Scientist: The target is the ANTAR domain-containing protein from Cellulomonas pakistanensis.

Target sequence: MTTPGPGADDRGDDREMWVLLEAQMERHATVNQAIGCLMARRGCDVDDALLILVEHCLHRHITIHEAATQALAGTV

Starting nanobody, numbered sequentially: QVQLVESGGGLVQPRGSLRLSCAASGFISDIILMSWYRQAPGKEREMVSTILVKGGATNYSDSVKGRFTISRDNAKNTVYLHMNSLKPEDTAVYYCNAFDGYDRPWGQGTQVTVSS

Modelled complex:
């Protein structure tokens, strides 16, 4: 839980912060799922699976979330 | 925003050694991977070495394996490239890069020249 933004008791600011935090958590969850999927599929450890995702990002010029989505779909 | 500053480049004799430094500052908490690349005149920029921030796993290009070592200072967000057994072919501008899963900032580079 992050601290509230400037301006106390602003429901708009609180809602925006929650939406941003939720989106970040969902992106992390997708990446973690892809790591687990790669570990199982490739028979490798966490560091190797993460390296596969990162190298895919660098090669394809995509974000880690996009690479994770592709890994879950079986195209990595 | 992440800022990267390379240092430690210079002129060195063949078979000599040099240590490059890359200091990361700014919003650095999400960095996943830090890397060294190099670009010689007339050639494409190529990967030299990478290090995963978490876990510390490293990788090297075939041209530098056994001669170069990448390391990270646990107390600082500084990555080093220890270059040994330097050859004229290692002459290039060396660039530091960080990747946080979304953005891939680069440093301005540091020149390494190995005299022939």
């Amino acid at each position: 839980m992050t601290t509230p933004g400037p301006g106390a008791d602003d429901r708009g600011d609180d809602r925006e912060m929650w939406v941003l935090l939720e989106a970040q958590m969902e992106r992390h969850a997708t990446v973690n799922q892809a790591i687990g999927c790669l570990m199982a599929r490739r028979g490798c450890d966490v560091d190797d699976a993460l390296l596969i995702l990162v190298e895919h990002c660098l090669h394809r010029h995509i974000t880690i979330h996009e690479a994770a989505t592709q890994a879950l779909a079986g195209t990595v | 925003q992440v800022q990267l500053v390379e240092s430690g480049g210079g002129l060195v004799q063949p078979r000599g050694s040099l240590r490059l430094s890359c200091a990361a500052s700014g919003f650095i908490s999400d960095i996943i991977l830090m890397s060294w690349y190099r670009q010689a005149p007339g050639k494409e920029r190529e990967m030299v070495s990478t290090i995963l921030v978490k876990g510390g796993a490293t990788n090297y290009s075939d041209s530098v394996k056994g001669r170069f070592t990448i390391s990270r200072d646990n107390a600082k967000n500084t990555v080093y490239l220890h270059m040994n057994s330097l050859k004229p072919e290692d002459t290039a501008v060396y660039y530091c890069n960080a990747f946080d899963g979304y953005d891939r900032p680069w440093g301005q580079g540091t020149q390494v020249t190995v005299s022939s």

Colleague: All structures here, and all verdicts on whether binding rises, falls or holds, come from computation rather than measurement.

Scientist: In the nanobody's CDR3, Phe99 rests against the target's Val54, Cys57 and Leu58. What does F99R do?

Colleague: It is predicted to be harmful. The variant has no reliable placement on the target, so its contacts are unknown. That helical patch is hydrophobic and probably a poor home for a charged side chain.

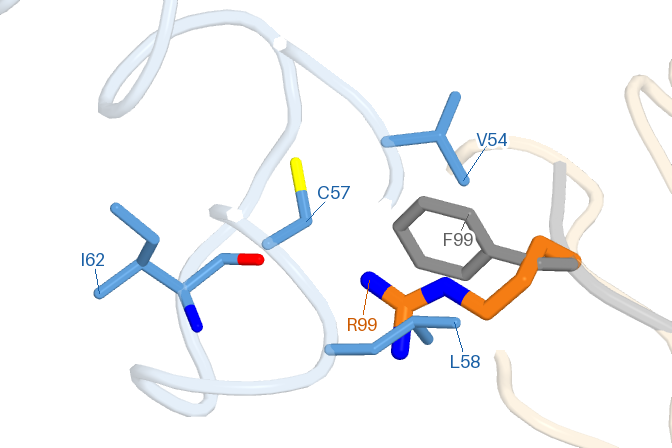
F99R overlaid on the earlier pose near Val54, Cys57, Leu58 and Ile62, with the old side chain gray, the new one orange and target residues blue. In every panel, a dashed line is a polar contact in that particular model; only those that persist from model to model count as bonds in the text.

Scientist: Lys54 in CDR2 only grazes the target's Asp47. How about K54H?

Colleague: The predicted effect is neutral, and the running best stays. Histidine is just as loosely associated with Asp47, which suggests that the lysine's charge contributes little from here.

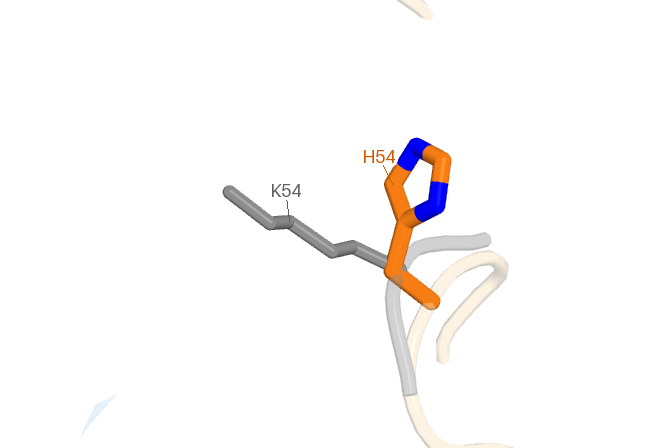
K54H, with no target residue close enough to be drawn.

Scientist: Arg104 in CDR3 leans on the target's Leu58. What happens with R104M?

Colleague: That scores below the running best, and the modelled complex becomes uncertain. Methionine keeps a long, flexible chain but lacks arginine's charge and hydrogen bond donors, so the position may need more than nonpolar contact.

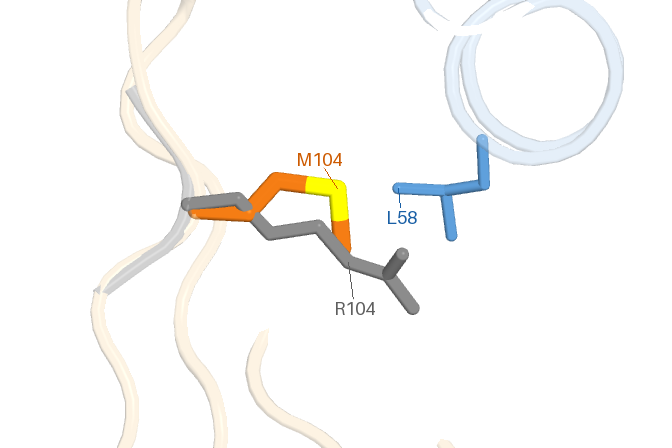
R104M overlaid on the earlier pose beside the target's Leu58.

Scientist: Take F99V+Y102R. Phe99 covers that hydrophobic patch, while Tyr102, also in CDR3, hydrogen bonds to the target's Arg27 and lies against it, Thr63 and Ile64.

Colleague: The pair is predicted to impair binding, with no dependable pose to inspect. Valine could leave the patch underfilled, and arginine brings a positive charge toward Arg27, but this variant cannot separate their effects.

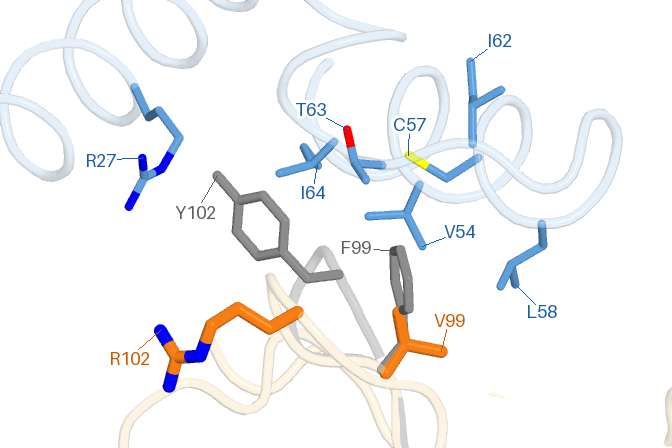
F99V+Y102R overlaid on the earlier pose near the target's Arg27, Val54, Cys57, Leu58, Thr63 and Ile64.

Scientist: In CDR1, Leu33 touches the target's Val54. What comes of L33V?

Colleague: A predicted gain, and it becomes the running best. Val33 touches the same residue, so the contacts don't explain the difference. Perhaps a shorter hydrophobic side chain fits more easily against the helix.

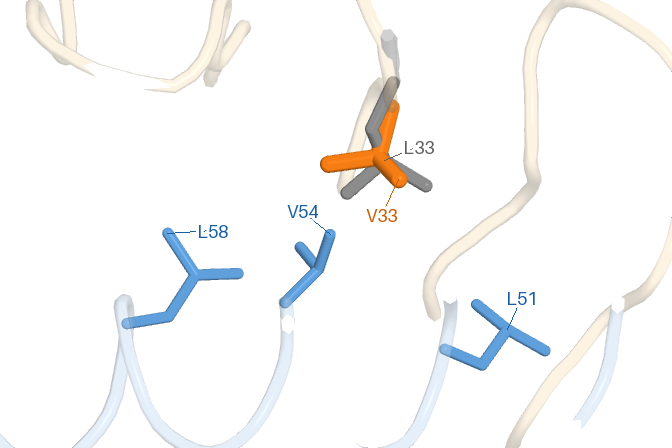
L33V beside the target's Leu51, Val54 and Leu58.

Scientist: Gly101 in CDR3 makes a backbone-to-backbone hydrogen bond with the target's Ile64. What about G101F?

Colleague: It is predicted to be very harmful, and the binder's position becomes unclear. The backbones must approach closely to make that bond, probably leaving no room for a ring.

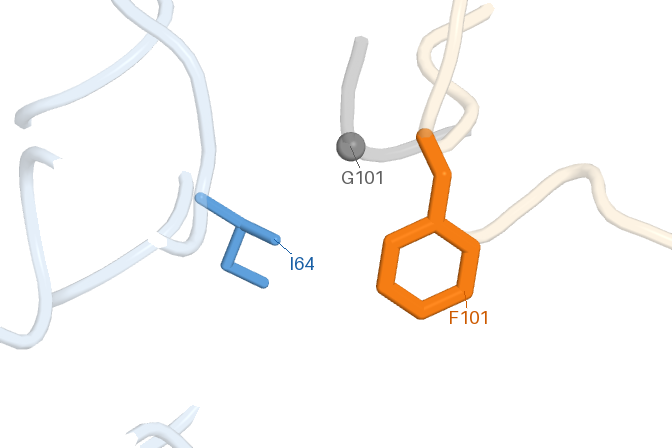
G101F overlaid on the earlier pose beside the target's Ile64.

Scientist: How does F99H fare, replacing the ring that sits on the target's Val54, Cys57 and Leu58?

Colleague: It scores far below the running best and gives no trustworthy complex. Histidine is aromatic too, but smaller and more polar, so a ring alone seems insufficient for this patch.

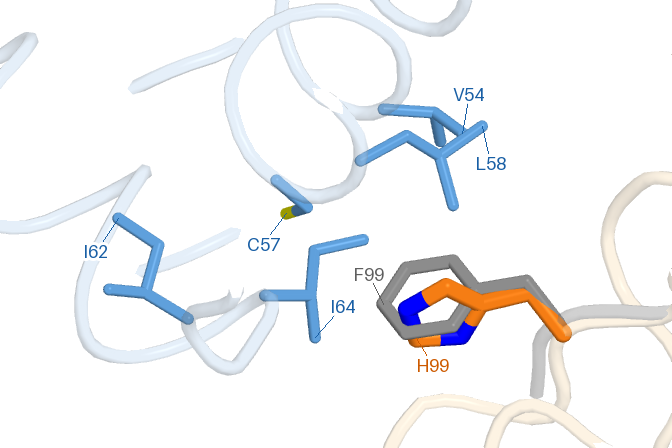
F99H overlaid on the earlier pose near the target's Val54, Cys57, Leu58, Ile62 and Ile64.

Scientist: And G101S, at the glycine whose backbone pairs with the target's Ile64?

Colleague: The predicted effect is strongly negative, again without a settled pose. Even a small side chain may crowd this spot, or the loop may need backbone angles that only glycine adopts easily.

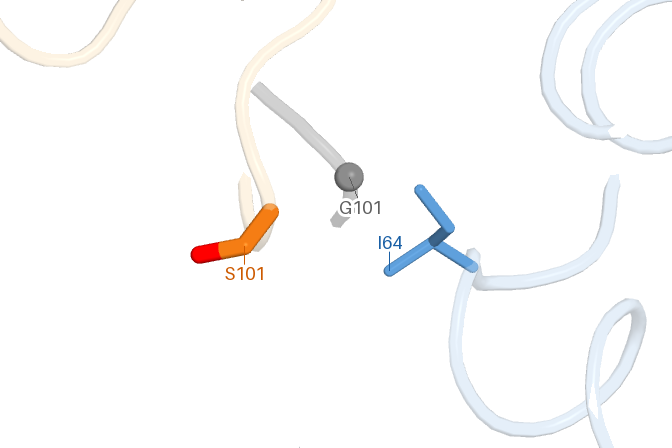
G101S overlaid on the earlier pose beside the target's Ile64.

Scientist: With F99L, leucine takes the phenylalanine's place over the target's Val54, Cys57 and Leu58. What is the result?

Colleague: A large predicted loss, with the docking left in doubt. Leucine is hydrophobic, so that property isn't enough either. The patch appears to favor phenylalanine's combination of size, flatness and nonpolar surface.

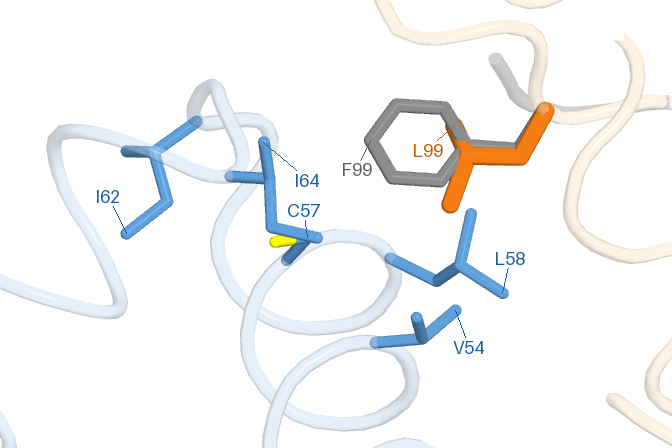
F99L overlaid on the earlier pose near the target's Val54, Cys57, Leu58, Ile62 and Ile64.

Scientist: In the running best, Tyr102 hydrogen bonds to the target's Arg27 and rests on Thr63. What does Y102G do?

Colleague: It is predicted to impair binding. Glycine loses the Arg27 bond and only brushes Thr63. Removing the whole side chain probably leaves this area uncovered and may loosen the loop.

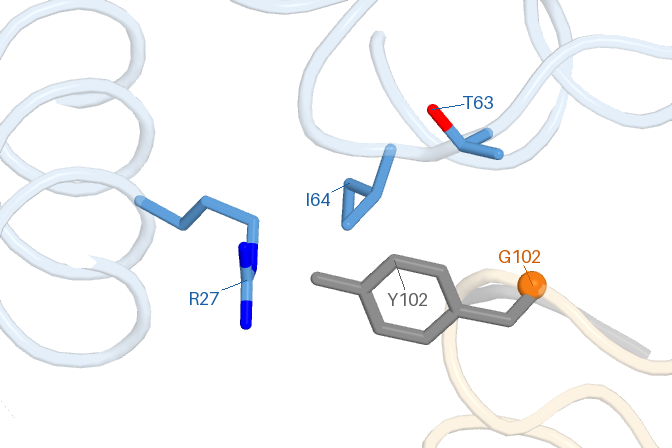
Y102G near the target's Arg27, Thr63 and Ile64.

Scientist: Ser35 in CDR1 is just within reach of the target's Leu58. How does S35T compare?

Colleague: It is predicted to be harmless but brings no advantage, so it isn't kept. Threonine's contact with Leu58 is equally faint, although the binder's Tyr102 now meets the target's Ile64. The extra methyl apparently fits without adding much.

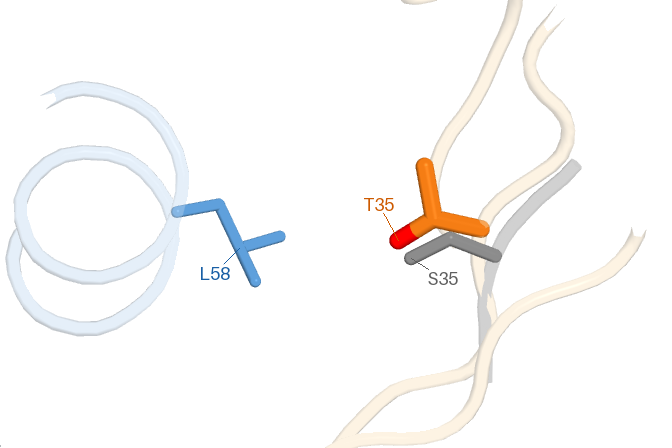
S35T beside the target's Leu58.

Scientist: Consider S35V+R104L. Ser35 skims the target's Leu58. Arg104 now lies against Leu58 and hydrogen bonds to its backbone and to the target's His61.

Colleague: Together they score below the running best. Val35 still skims Leu58, and Leu104 keeps the nonpolar contact but loses the hydrogen bonds. Elsewhere, the binder's Met47 reaches the target's Leu58, its Thr50 hydrogen bonds to Glu55, and its Phe99 meets Ile64. The lost bonds may outweigh those additions, consistent with R104M, though neither mutation is isolated here.

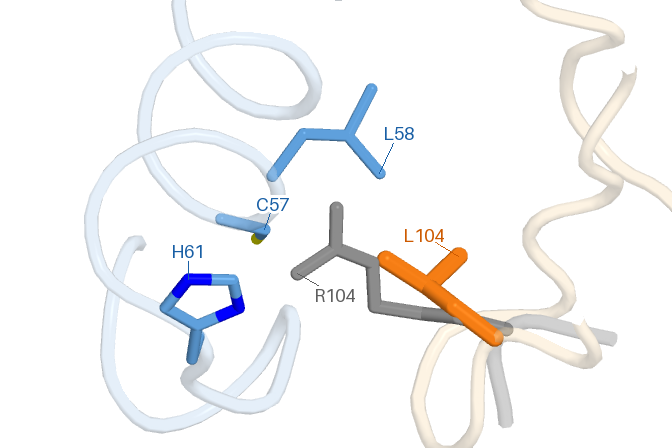
R104L, from S35V+R104L, near the target's Cys57, Leu58 and His61.

Scientist: Thr50 in CDR2 makes only a glancing contact with the target's Leu51. What about T50I?

Colleague: It is predicted to improve binding greatly and becomes the running best. Ile50 settles against the target's Leu51 and Glu55. The binder's Tyr102 also gains contact with the target's Ile64, and its Arg104 hydrogen bonds to the backbone of Ile62. Swapping a hydroxyl for more hydrocarbon likely fills a gap along the helix and may seat CDR3 better.

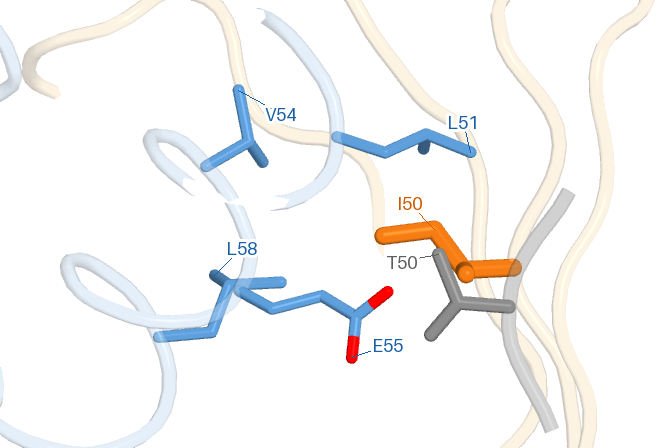
T50I near the target's Leu51, Val54, Glu55 and Leu58.

Scientist: What does G55K+N97L do? Gly55 in CDR2 hardly reaches the target's Asp47, and Asn97 in CDR3 hardly reaches its Leu58.

Colleague: The pair is predicted to be helpful, and both mutations carry forward. Lys55 lies against Asp47 and forms a salt bridge with it, while Leu97 nestles against Leu58. The binder's Ala57 also meets Asp47, though its Ile32 loses the target's Leu50 and its Tyr102 loses Ile64. Both the charge pairing and the hydrophobic contact are plausible contributors, but their shares are unknown.

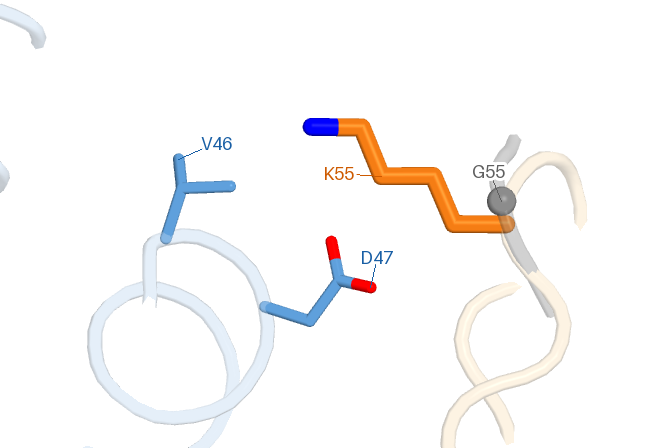
G55K, from G55K+N97L, near the target's Val46 and Asp47.

Scientist: Tyr102 currently hydrogen bonds to the target's Arg27 and touches both it and Thr63. What happens with Y102R alone?

Colleague: It scores about level with the running best, so tyrosine stays. Arg102 loses those interactions and puts a like charge near Arg27, and the contacts don't explain why that is tolerated. Given the predicted loss with glycine, having a substantial side chain may matter more than the hydrogen bond. This also points toward F99V as the trouble in F99V+Y102R, although the background has changed.

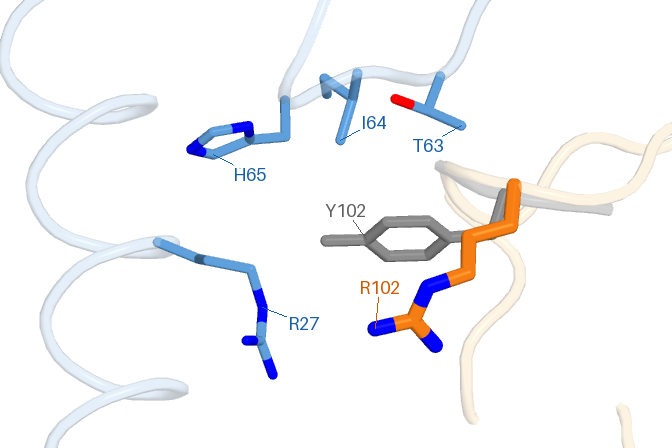
Y102R near the target's Arg27, Thr63, Ile64 and His65.

Scientist: Arg104 now hydrogen bonds to the backbone of the target's Cys57 and Ile62 and leans on His61. How about R104F?

Colleague: The predicted effect is strongly negative, and no convincing complex emerges. Phenylalanine cannot donate hydrogen bonds to backbone carbonyls. Methionine and leucine can't either, which suggests that arginine's polar tip is what this site needs.

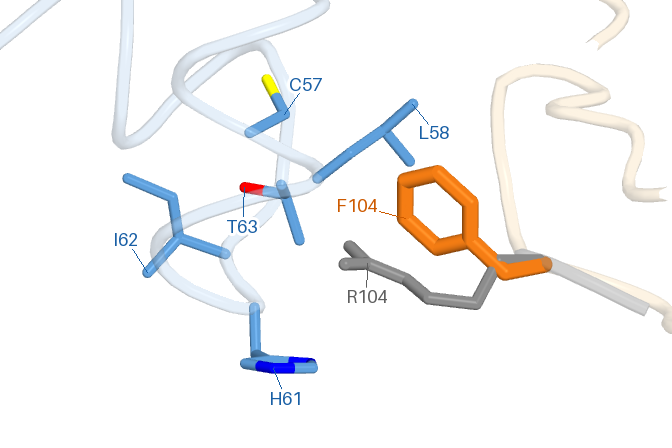
R104F overlaid on the earlier pose near the target's Cys57, Leu58, His61, Ile62 and Thr63.

Scientist: Gly101 still pairs with the backbone of the target's Ile64. What does G101T do?

Colleague: It scores far below the running best, with the binding mode unresolved. Threonine branches right beside the backbone. As with serine and phenylalanine, crowding or a strained loop is the likely cause.

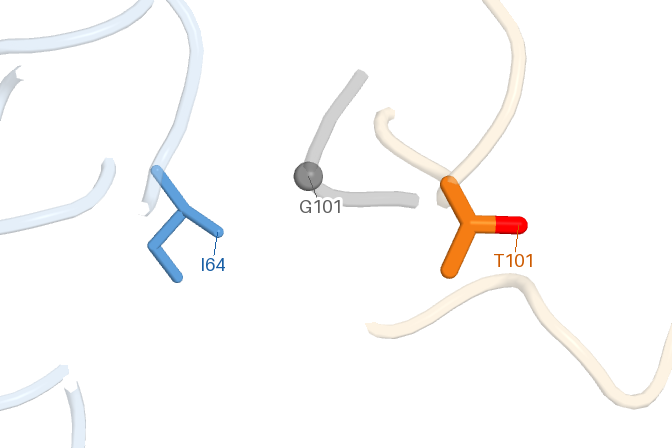
G101T overlaid on the earlier pose beside the target's Ile64.

Scientist: Which design is best overall?

Colleague: The one carrying L33V+T50I+G55K+N97L. It scores far above the starting nanobody, and its interface is predicted with confidence.

Its sequence: QVQLVESGGGLVQPRGSLRLSCAASGFISDIIVMSWYRQAPGKEREMVSIILVKKGATNYSDSVKGRFTISRDNAKNTVYLHMNSLKPEDTAVYYCLAFDGYDRPWGQGTQVTVSS

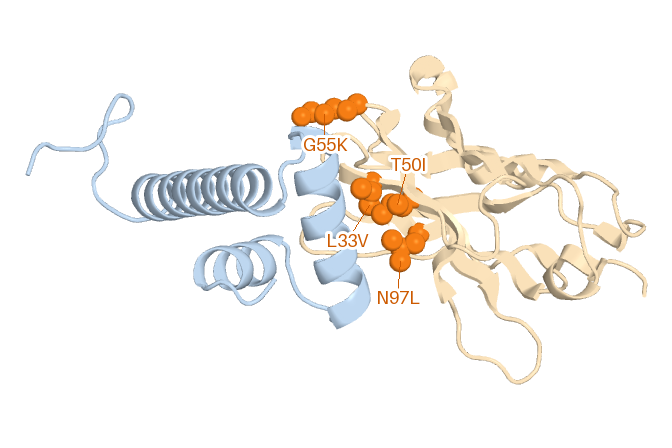
The whole final complex, with the target pale blue, the binder pale orange and side chains that differ from the start as orange spheres.

Scientist: So what does this target want from a binder?

Colleague: The predictions favor hydrophobic coverage of the helical face running through the target's Leu50, Leu51, Val54, Cys57 and Leu58. On the binder, that means phenylalanine at 99, a compact valine at 33 and isoleucine at 50, supported by Met47, Leu52 and Leu97.

Around that face, they favor polar partners. Binder position 101 needs glycine for its backbone pairing with the target's Ile64, and 104 needs arginine to reach the backbone of Cys57 and Ile62. The binder's Lys55 pairs with the target's Asp47, though its predicted benefit is seen only together with Leu97, and its Asn59 hydrogen bonds to Glu55. Binder position 102 accepts tyrosine or arginine, while 35 and 54 tolerate threonine and histidine, respectively.

The changes the predictions disfavor are a smaller, polar or charged residue at 99, adding a side chain at 101, removing the one at 102, and a nonpolar replacement for arginine at 104.